An isoleucine on a short helix, flanked by charged side chains and followed by a glycine-rich turn, marked the site for this nanobody. The target was a membrane lipoprotein, possibly just one domain of it. All structures and binding outcomes here were computed, and none was measured in an assay.

Target: MQANDFVKKHILEHLIGLGLEHHTAIACADKGVEFYNRQVANARDPFKEACDYAGNIAMQRNAKFKYKSPTSKRQARQKRPQEAFKF

Starting nanobody: QVQLVESGGGLVRTGGSLRLSCAASGSTLTGSPVKWYRQAPGLQREWIATILVEGGVNYASSVEGRFTGSRENEETVYLYLNNLEPEDTAVYYCEVINLDTLRAYWGQGTQVTVSS

The two are predicted to dock like this:
């Protein structure tokens, strides 16, 4: 599984979980992945920041959507080096 | 082919309870978030709950505290509707989203009617 697919899936799940319409959630998740890829190496919580970026875009597109930041879960949003080198 | 069937709707008095189910065939619900929507006559569909992949449920404020979602097994989820009010009268739909294919599937809906 590629890192971008992993990040997109989790951003998408978060937005869908808050009730966002399916097609809008996909479009916003794509923007979240773009943001994630631009982050500096020392970002404190890069998954949460990418989710929040996507969520802000979702609120701009849908004034009734109530965004909430995810619980901080660094393992879910990060590709761990050991997993990337499994044989 | 994925097929979804909602059931468990009916006529109930104010204050009553119902259990709705969403049953999948041709696939499993494991790994997919399941959303519940409702549509009252003359209104747009309203999101009411999402049953998350790893457990837990997010609710719209209009139903929080009265409705409870759960996964029964790999093919079935429930939505428990408690303390029903006439404003809860609607057709209730489930929507399953496959996070890998990005496809969404809907059922035909089940009618809930709450009388005063």
């Amino acid at each position: 599984m590629q890192a971008n697919d992993f990040v997109k899936k989790h951003i998408l799940e978060h937005l869908i979980g808050l009730g966002l319409e399916h097609h809008t959630a996909i479009a916003c998740a794509d923007k979240g992945v773009e943001f994630y890829n631009r982050q500096v190496a020392n970002a404190r919580d890069p998954f949460k920041e990418a989710c929040d970026y996507a969520g802000n875009i979702a609120m701009q597109r849908n004034a009734k959507f109530k965004y909430k930041s995810p619980t901080s879960k660094r393992q879910a949003r990060q590709k761990r080096p050991q997993e990337a080198f499994k044989f | 082919q994925v097929q979804l069937v909602e059931s468990g709707g009916g006529l109930v008095r104010t204050g009553g309870s119902l259990r709705l189910s969403c049953a999948a065939s041709g696939s499993t619900l494991t790994g997919s978030p399941v959303k519940w929507y409702r549509q009252a006559p003359g209104l747009q569909r309203e999101w009411i709950a999402t049953i998350l992949v790893e457990g837990g449920v997010n609710y719209a404020s209009s139903v929080e505290g009265r409705f409870t979602g759960s996964r029964e097994n790999e093919e079935t989820v429930y939505l428990y509707l408690n303390n029903l009010e006439p404003e809860d009268t609607a057709v209730y739909y489930c929507e399953v989203i496959n996070l890998d294919t990005l496809r969404a599937y809907w059922g035909q809906g089940t009618q809930v009617t709450v009388s005063s």

Residues are numbered sequentially along each chain, not by an antibody scheme. The isoleucine was target I16, with K9, L12 and E13 before it, the G17 to E21 turn after it, and H22 and I26 on the next helix. A script chose the edits, all in the nanobody. Each round was built on and compared with the baseline, the best design up to that point.

## Round 1: R103P

R103, in CDR3, only grazed target H22. Replacing it with proline was predicted to diminish binding severely, and no reliable pose emerged. Proline restricts the backbone, so it may have distorted neighbouring binder L102, whose main chain hydrogen-bonded to H22.

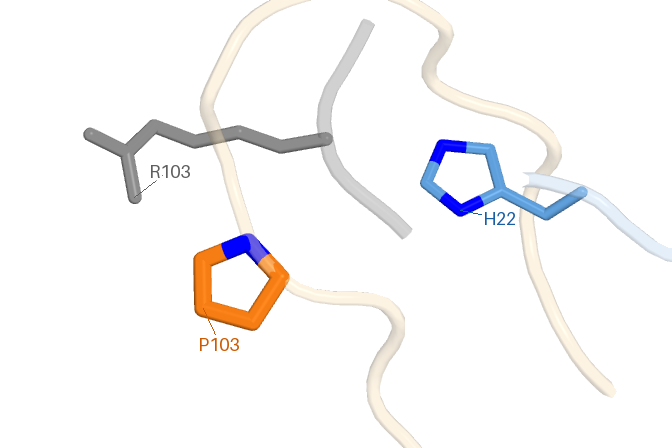
R103P laid onto the baseline pose near H22, with the old side chain gray, the new one orange and target residues blue. The close-ups each come from a single predicted structure, whose polar contacts are dashed; the text counts only contacts that most of the models share.

## Round 2: V57T

V57, in CDR2, had no lasting contact with the target. Threonine there was predicted to boost binding, and V57T entered the baseline. T57 made no steady contact either, but binder L52 now packed against target E13. The loop may have settled differently, although the contacts do not establish why.

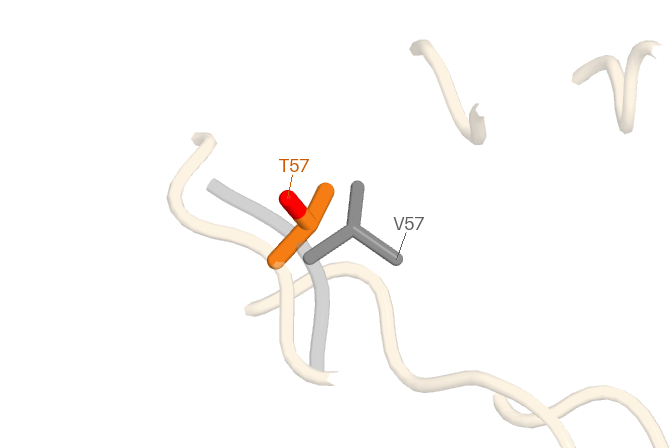
V57T, with no target residue close enough to be drawn.

## Round 3: L99D

L99, in CDR3, lay against target K9, L12 and E13. Aspartate was predicted to be very harmful, leaving no dependable pose. A short, charged side chain would probably cover L12 poorly, and it would also bring a negative charge close to E13.

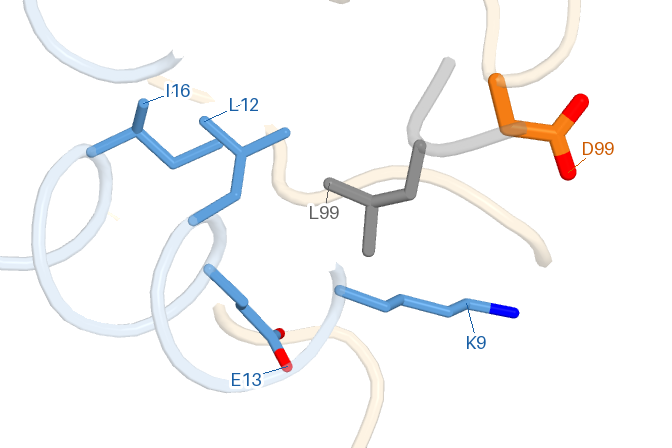
L99D laid onto the baseline pose beside target K9, L12, E13 and I16.

## Round 4: L52E+I97T

L52 in CDR2 rested on target E13, and I97 in CDR3 on target I16. Predicted binding fell sharply with the pair, and the nanobody could not be placed with confidence. E52 might have repelled E13, or T97 might have been too polar for I16; the round did not separate them.

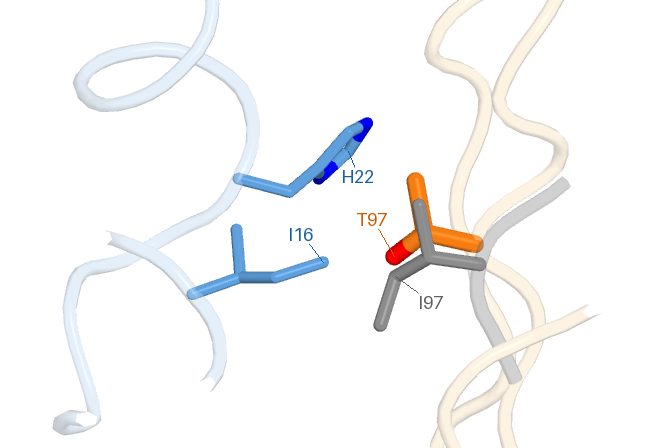
I97T laid onto the baseline pose near target I16 and H22.

## Round 5: I97V

This edit took one carbon from I97, which packed against target I16. It was predicted to be harmless but brought no gain, so the baseline kept isoleucine. V97 still met I16, suggesting that a smaller branched hydrocarbon was enough for that contact.

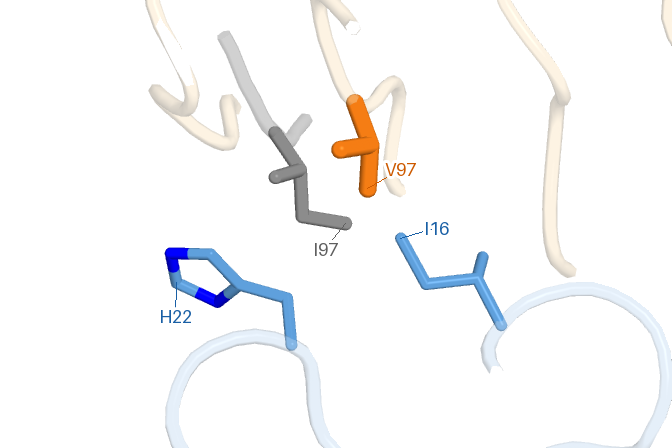
I97V with target I16 and H22.

## Round 6: T30I+P33L+E54S

P33, in CDR1, packed against target E13 and I16, while T30 (CDR1) and E54 (CDR2) had no steady partners. The combination was predicted to diminish binding and was dropped. L33 kept both contacts, S54 brushed E13, and I30 stayed clear of the target. Target L12 lost binder L99 and met L102 instead. The bulkier L33 may have nudged CDR3, but no single edit could be blamed.

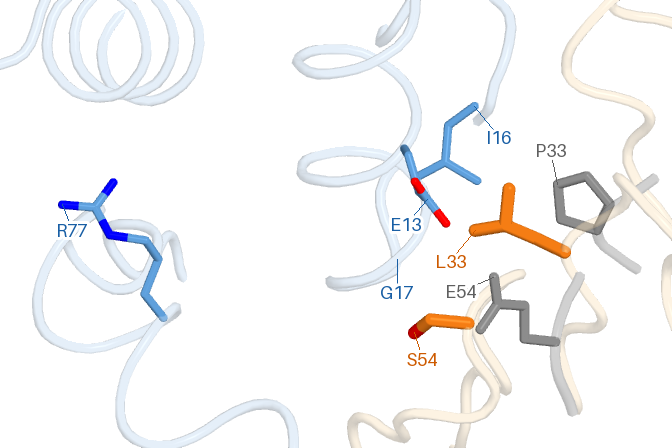
P33L and E54S with target E13, I16, G17 and R77.

## Round 7: E95T

E95, at the base of CDR3, made only glancing contact with target H22. Even so, threonine was predicted to be highly harmful, and no trustworthy pose remained. So faint a contact hardly explains the loss. The glutamate may have supported the nanobody's own binding face.

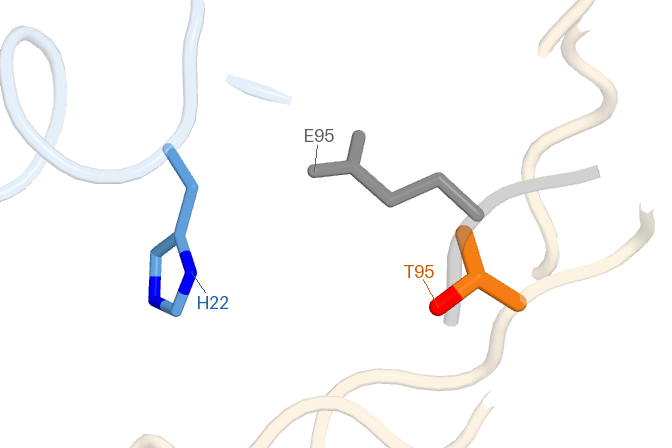
E95T near target H22.

## Round 8: P33L+K35F+V53R

P33 touched target E13 and I16. K35, in CDR1, packed on I16 and G19 and hydrogen-bonded to the backbone of target L20. V53, in CDR2, lay on E13 and bonded to it through its own main chain. A steep loss of binding was predicted, with no credible pose. P33L had allowed a pose in round 6, which cast suspicion on the other two edits: phenylalanine cannot donate lysine's hydrogen bond, and arginine is much bulkier than valine.

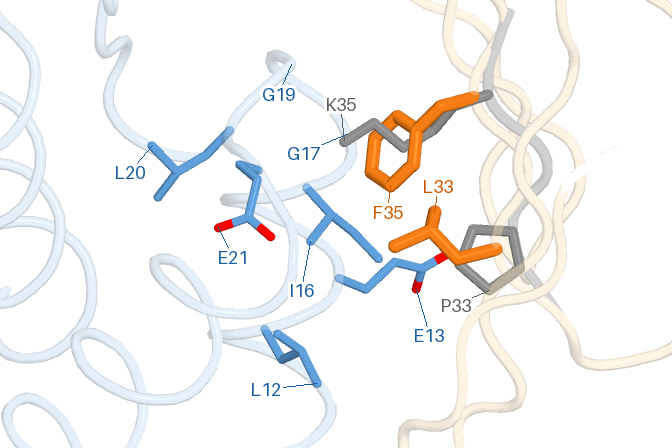
K35F and P33L laid onto the baseline pose, with target E13, I16, G19 and L20 among the residues drawn.

## Round 9: P33A

Here P33 alone was changed, removing the ring that sat against target E13 and I16. Predicted binding was essentially unchanged, and the edit was not kept. A33 scarcely reached I16, while binder I97 picked up target H22. Proline itself was apparently dispensable, perhaps because the added contact offset the lost packing.

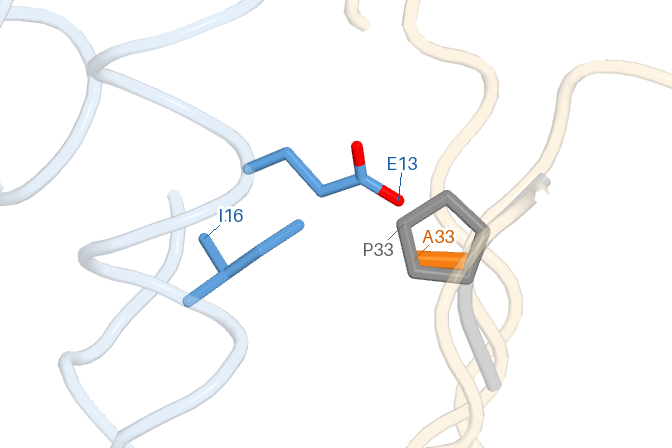
P33A with target E13 and I16.

## Round 10: T30S+L102F+A104N

In CDR3, L102 packed against target I26 and A104 against target H22; T30 had no steady contact. The trio was predicted to be helpful and became the new baseline. F102 spread across target D5, K8, K9, L12 and I26, and its main chain hydrogen-bonded to H22. N104 stayed on H22, S30 remained out of contact, and binder K35 lost its packing on G19. The ring's reach across two helices was the likeliest reason for the gain, though it was not tested alone.

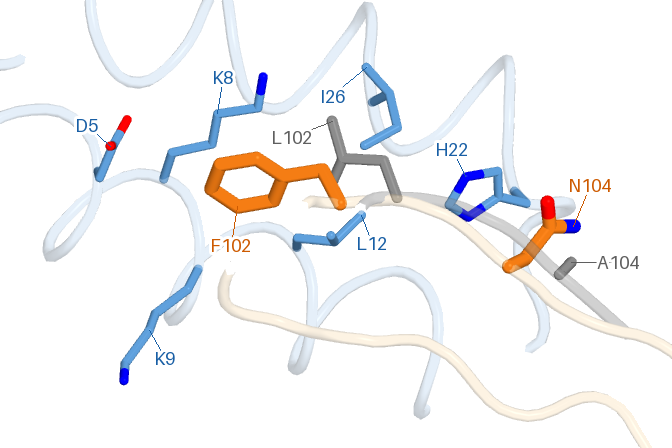
L102F and A104N with target D5, K8, K9, L12, H22 and I26.

## Round 11: P33A+L99I

P33 contacted target E13 and I16, and L99 contacted K9, L12 and E13. These edits were predicted to diminish binding greatly. A33 barely reached its partners, and I99 lost L12. Binder K35 regained G19, but backbone bonds from K35 to target I16 and from binder T50 to target G17 disappeared, as did F102's contact with D5. Since P33A had been neutral on an earlier baseline, isoleucine's different branching was the stronger suspect.

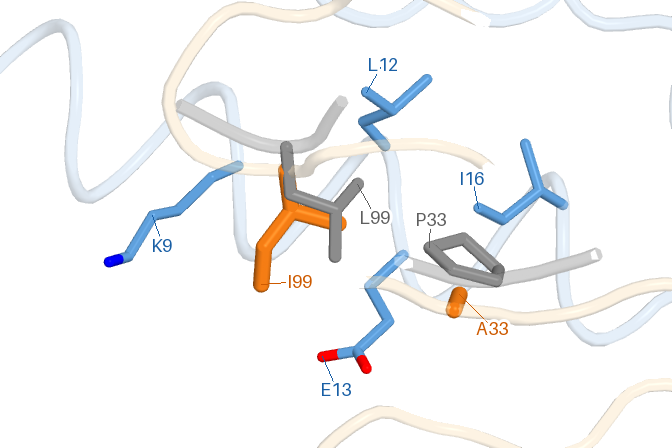
L99I and P33A with target K9, L12, E13 and I16.

## Round 12: D100Q+F102Y+N104T

In CDR3, D100 formed a salt bridge with target K9, F102 covered the patch from D5 to I26, and N104 leaned on H22. Changing all three was predicted to be very harmful. Q100 only skimmed K9. Y102 kept K8, L12 and I26 but lost D5, K9 and the bond to H22, while T104 still touched H22. Binder K35 regained G19 but lost its bond to I16. Both the missing charge and the added ring hydroxyl may have contributed.

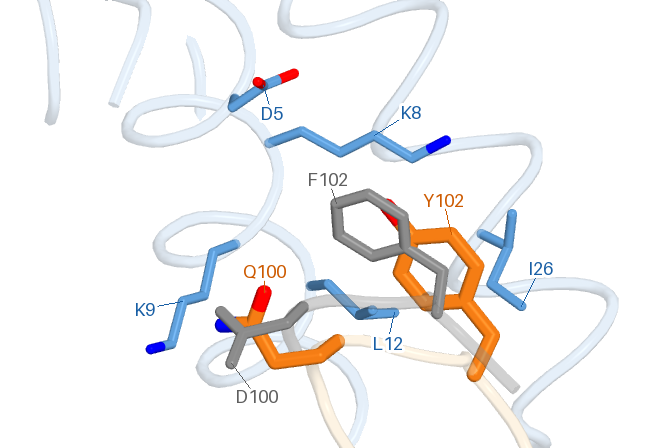
F102Y and D100Q with target D5, K8, K9, L12 and I26.

## Round 13: K35Y+N58R+F102N

K35 hydrogen-bonded to the backbone of target I16 and L20, N58 in CDR2 did the same at G17, and F102 bridged the two helices. The prediction was a drastic fall in binding, without a convincing pose. Larger residues probably fitted the turn badly, and asparagine offered little nonpolar surface for L12 and I26. Any of the three could have been responsible.

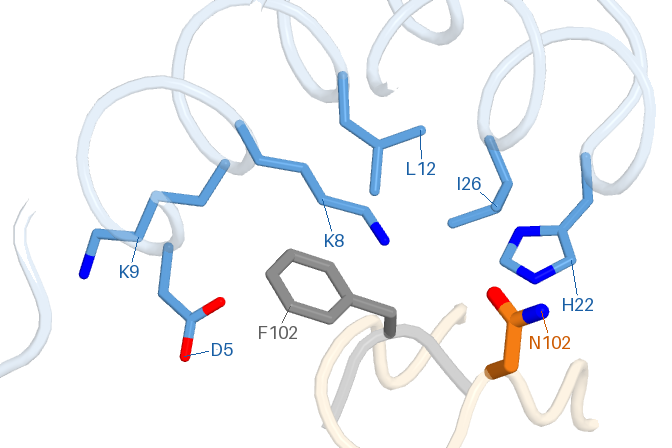
F102N laid onto the baseline pose beside target D5, K8, K9, L12, H22 and I26.

## Round 14: L52G+L99V+F102L

L52 touched target E13, L99 touched K9, L12 and E13, and F102 shared K9 and L12 within its wider patch. Shrinking all three was predicted to diminish binding heavily, and no reliable pose was found. Too much packing may have been stripped from the same helix at once.

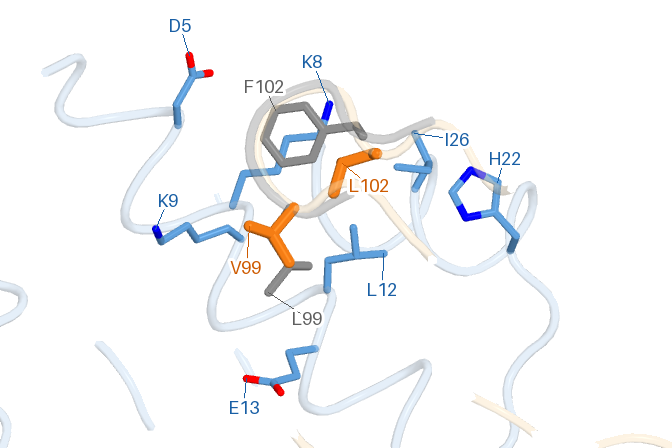
F102L and L99V laid onto the baseline pose, with target K9, L12, E13 and I26 among the residues drawn.

## Round 15: P33V+I97V

P33 and I97 both packed against target I16, with P33 also on E13. Two valines were predicted to boost binding, and both were carried forward. V33 held E13 and I16, while V97 met H22 as well as I16. I97V alone had been neutral on an earlier baseline, so the gain probably came from V33 or from how the pair fitted around I16.

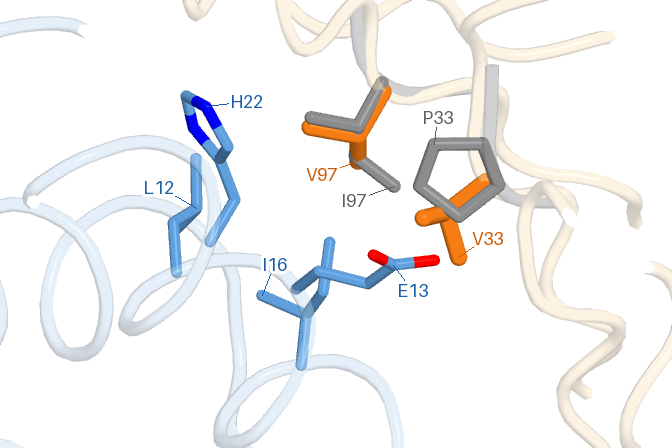
I97V and P33V with target L12, E13, I16 and H22.

## Round 16: V53G+T57N+F102V

V53 packed on and hydrogen-bonded to target E13, T57 had no steady partner, and F102 lay across both helices. This set was predicted to be severely harmful. Neither G53 nor N57 held a contact, and V102 kept only L12, I26 and the bond to H22. Binder V33 and L52 also left E13, and K35 lost its bond to I16. Glycine may have loosened CDR2 while valine reduced the coverage from CDR3.

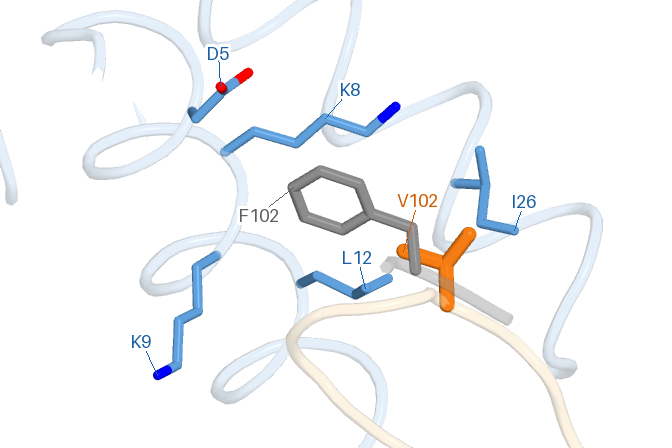
F102V with target D5, K8, K9, L12 and I26.

## Round 17: L99Q

L99 still sat against target K9, L12 and E13. With glutamine, predicted binding dropped steeply and no dependable pose survived. Glutamine is uncharged, so repulsion from E13 could not be the whole story at this position. Taken with the aspartate, isoleucine and valine variants, this suggested a need for both leucine's nonpolar surface and its shape.

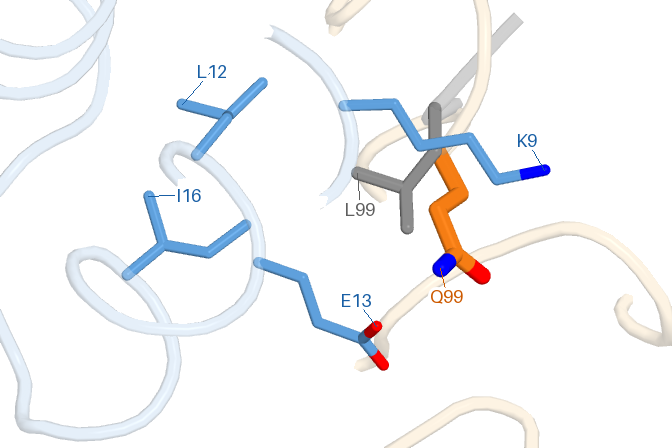
L99Q laid onto the baseline pose beside target K9, L12, E13 and I16.

## Round 18: L52N+D100G+F102L

L52 packed on target E13, D100 paired with K9, and F102 covered its broad patch. The edits were predicted to diminish binding and were set aside. N52 stayed on E13, G100 lost the salt bridge, and L102 retained only the main-chain bond to H22. Binder V97 also lost H22. Thinner CDR3 contact was a plausible cause.

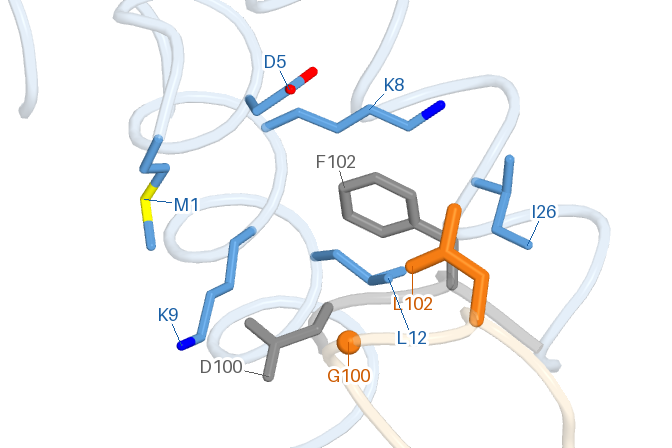
F102L and D100G with target M1, D5, K8, K9, L12 and I26.

## Round 19: L52N+V53I+F102L

L52 and V53 both rested on target E13, and F102 again spanned the two helices. This variant was predicted to be harmful, and the baseline stood. N52 and I53 preserved the E13 contacts, but L102 kept only its bond to H22, and V97 lost H22. The loss recurred with D100 intact, pointing to the edits shared with round 18, more likely F102L than L52N.

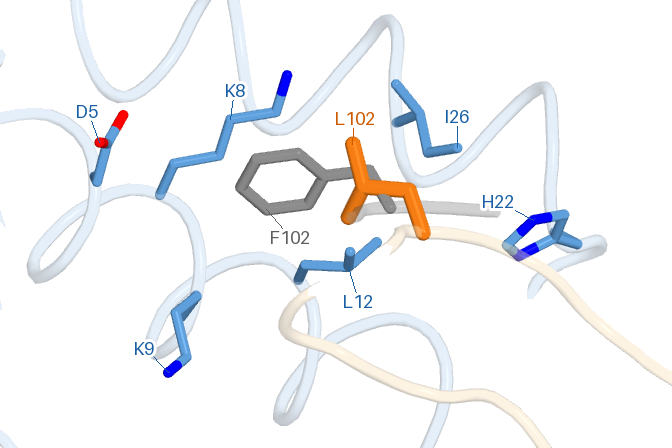
F102L with target D5, K8, K9, L12, H22 and I26.

## What the target wants

The best design came from round 15 and carried T30S+P33V+V57T+I97V+L102F+A104N. It had a confidently modelled interface and was predicted to bind far better than the start.

Final nanobody: QVQLVESGGGLVRTGGSLRLSCAASGSTLSGSVVKWYRQAPGLQREWIATILVEGGTNYASSVEGRFTGSRENEETVYLYLNNLEPEDTAVYYCEVVNLDTFRNYWGQGTQVTVSS

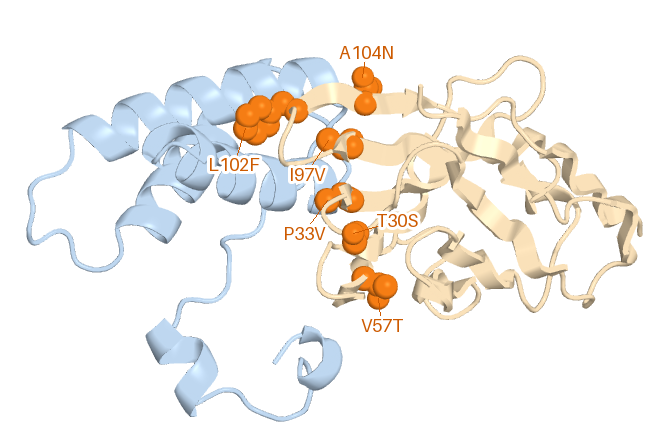
The final complex, with the target pale blue, the binder pale orange and the side chains that differ from the start as orange spheres.

The predictions favored a nonpolar cover for the target's helices: leucine at binder 99 against K9, L12 and E13, phenylalanine at 102 reaching from D5 to I26, and compact valines at 33 and 97 around I16. L99 had the firmest support, from two single edits. Every replacement of F102 fared worse, though always alongside other changes.

Around that core, the favored design kept binder D100 paired with target K9, binder L52 and V53 on E13, and N104 on H22. At the turn, binder K35, T50 and N58 hydrogen-bonded to the target backbone, while framework W47 packed on L18 and G19. These roles rested on modelled contacts rather than isolated edits.

The predictions argued against polar or beta-branched residues at 99, smaller side chains at 102, proline at 103 and, less certainly, aromatic residues at 35 or loss of the charge at 100. They also favored E95 and T57, despite little or no direct contact with the target.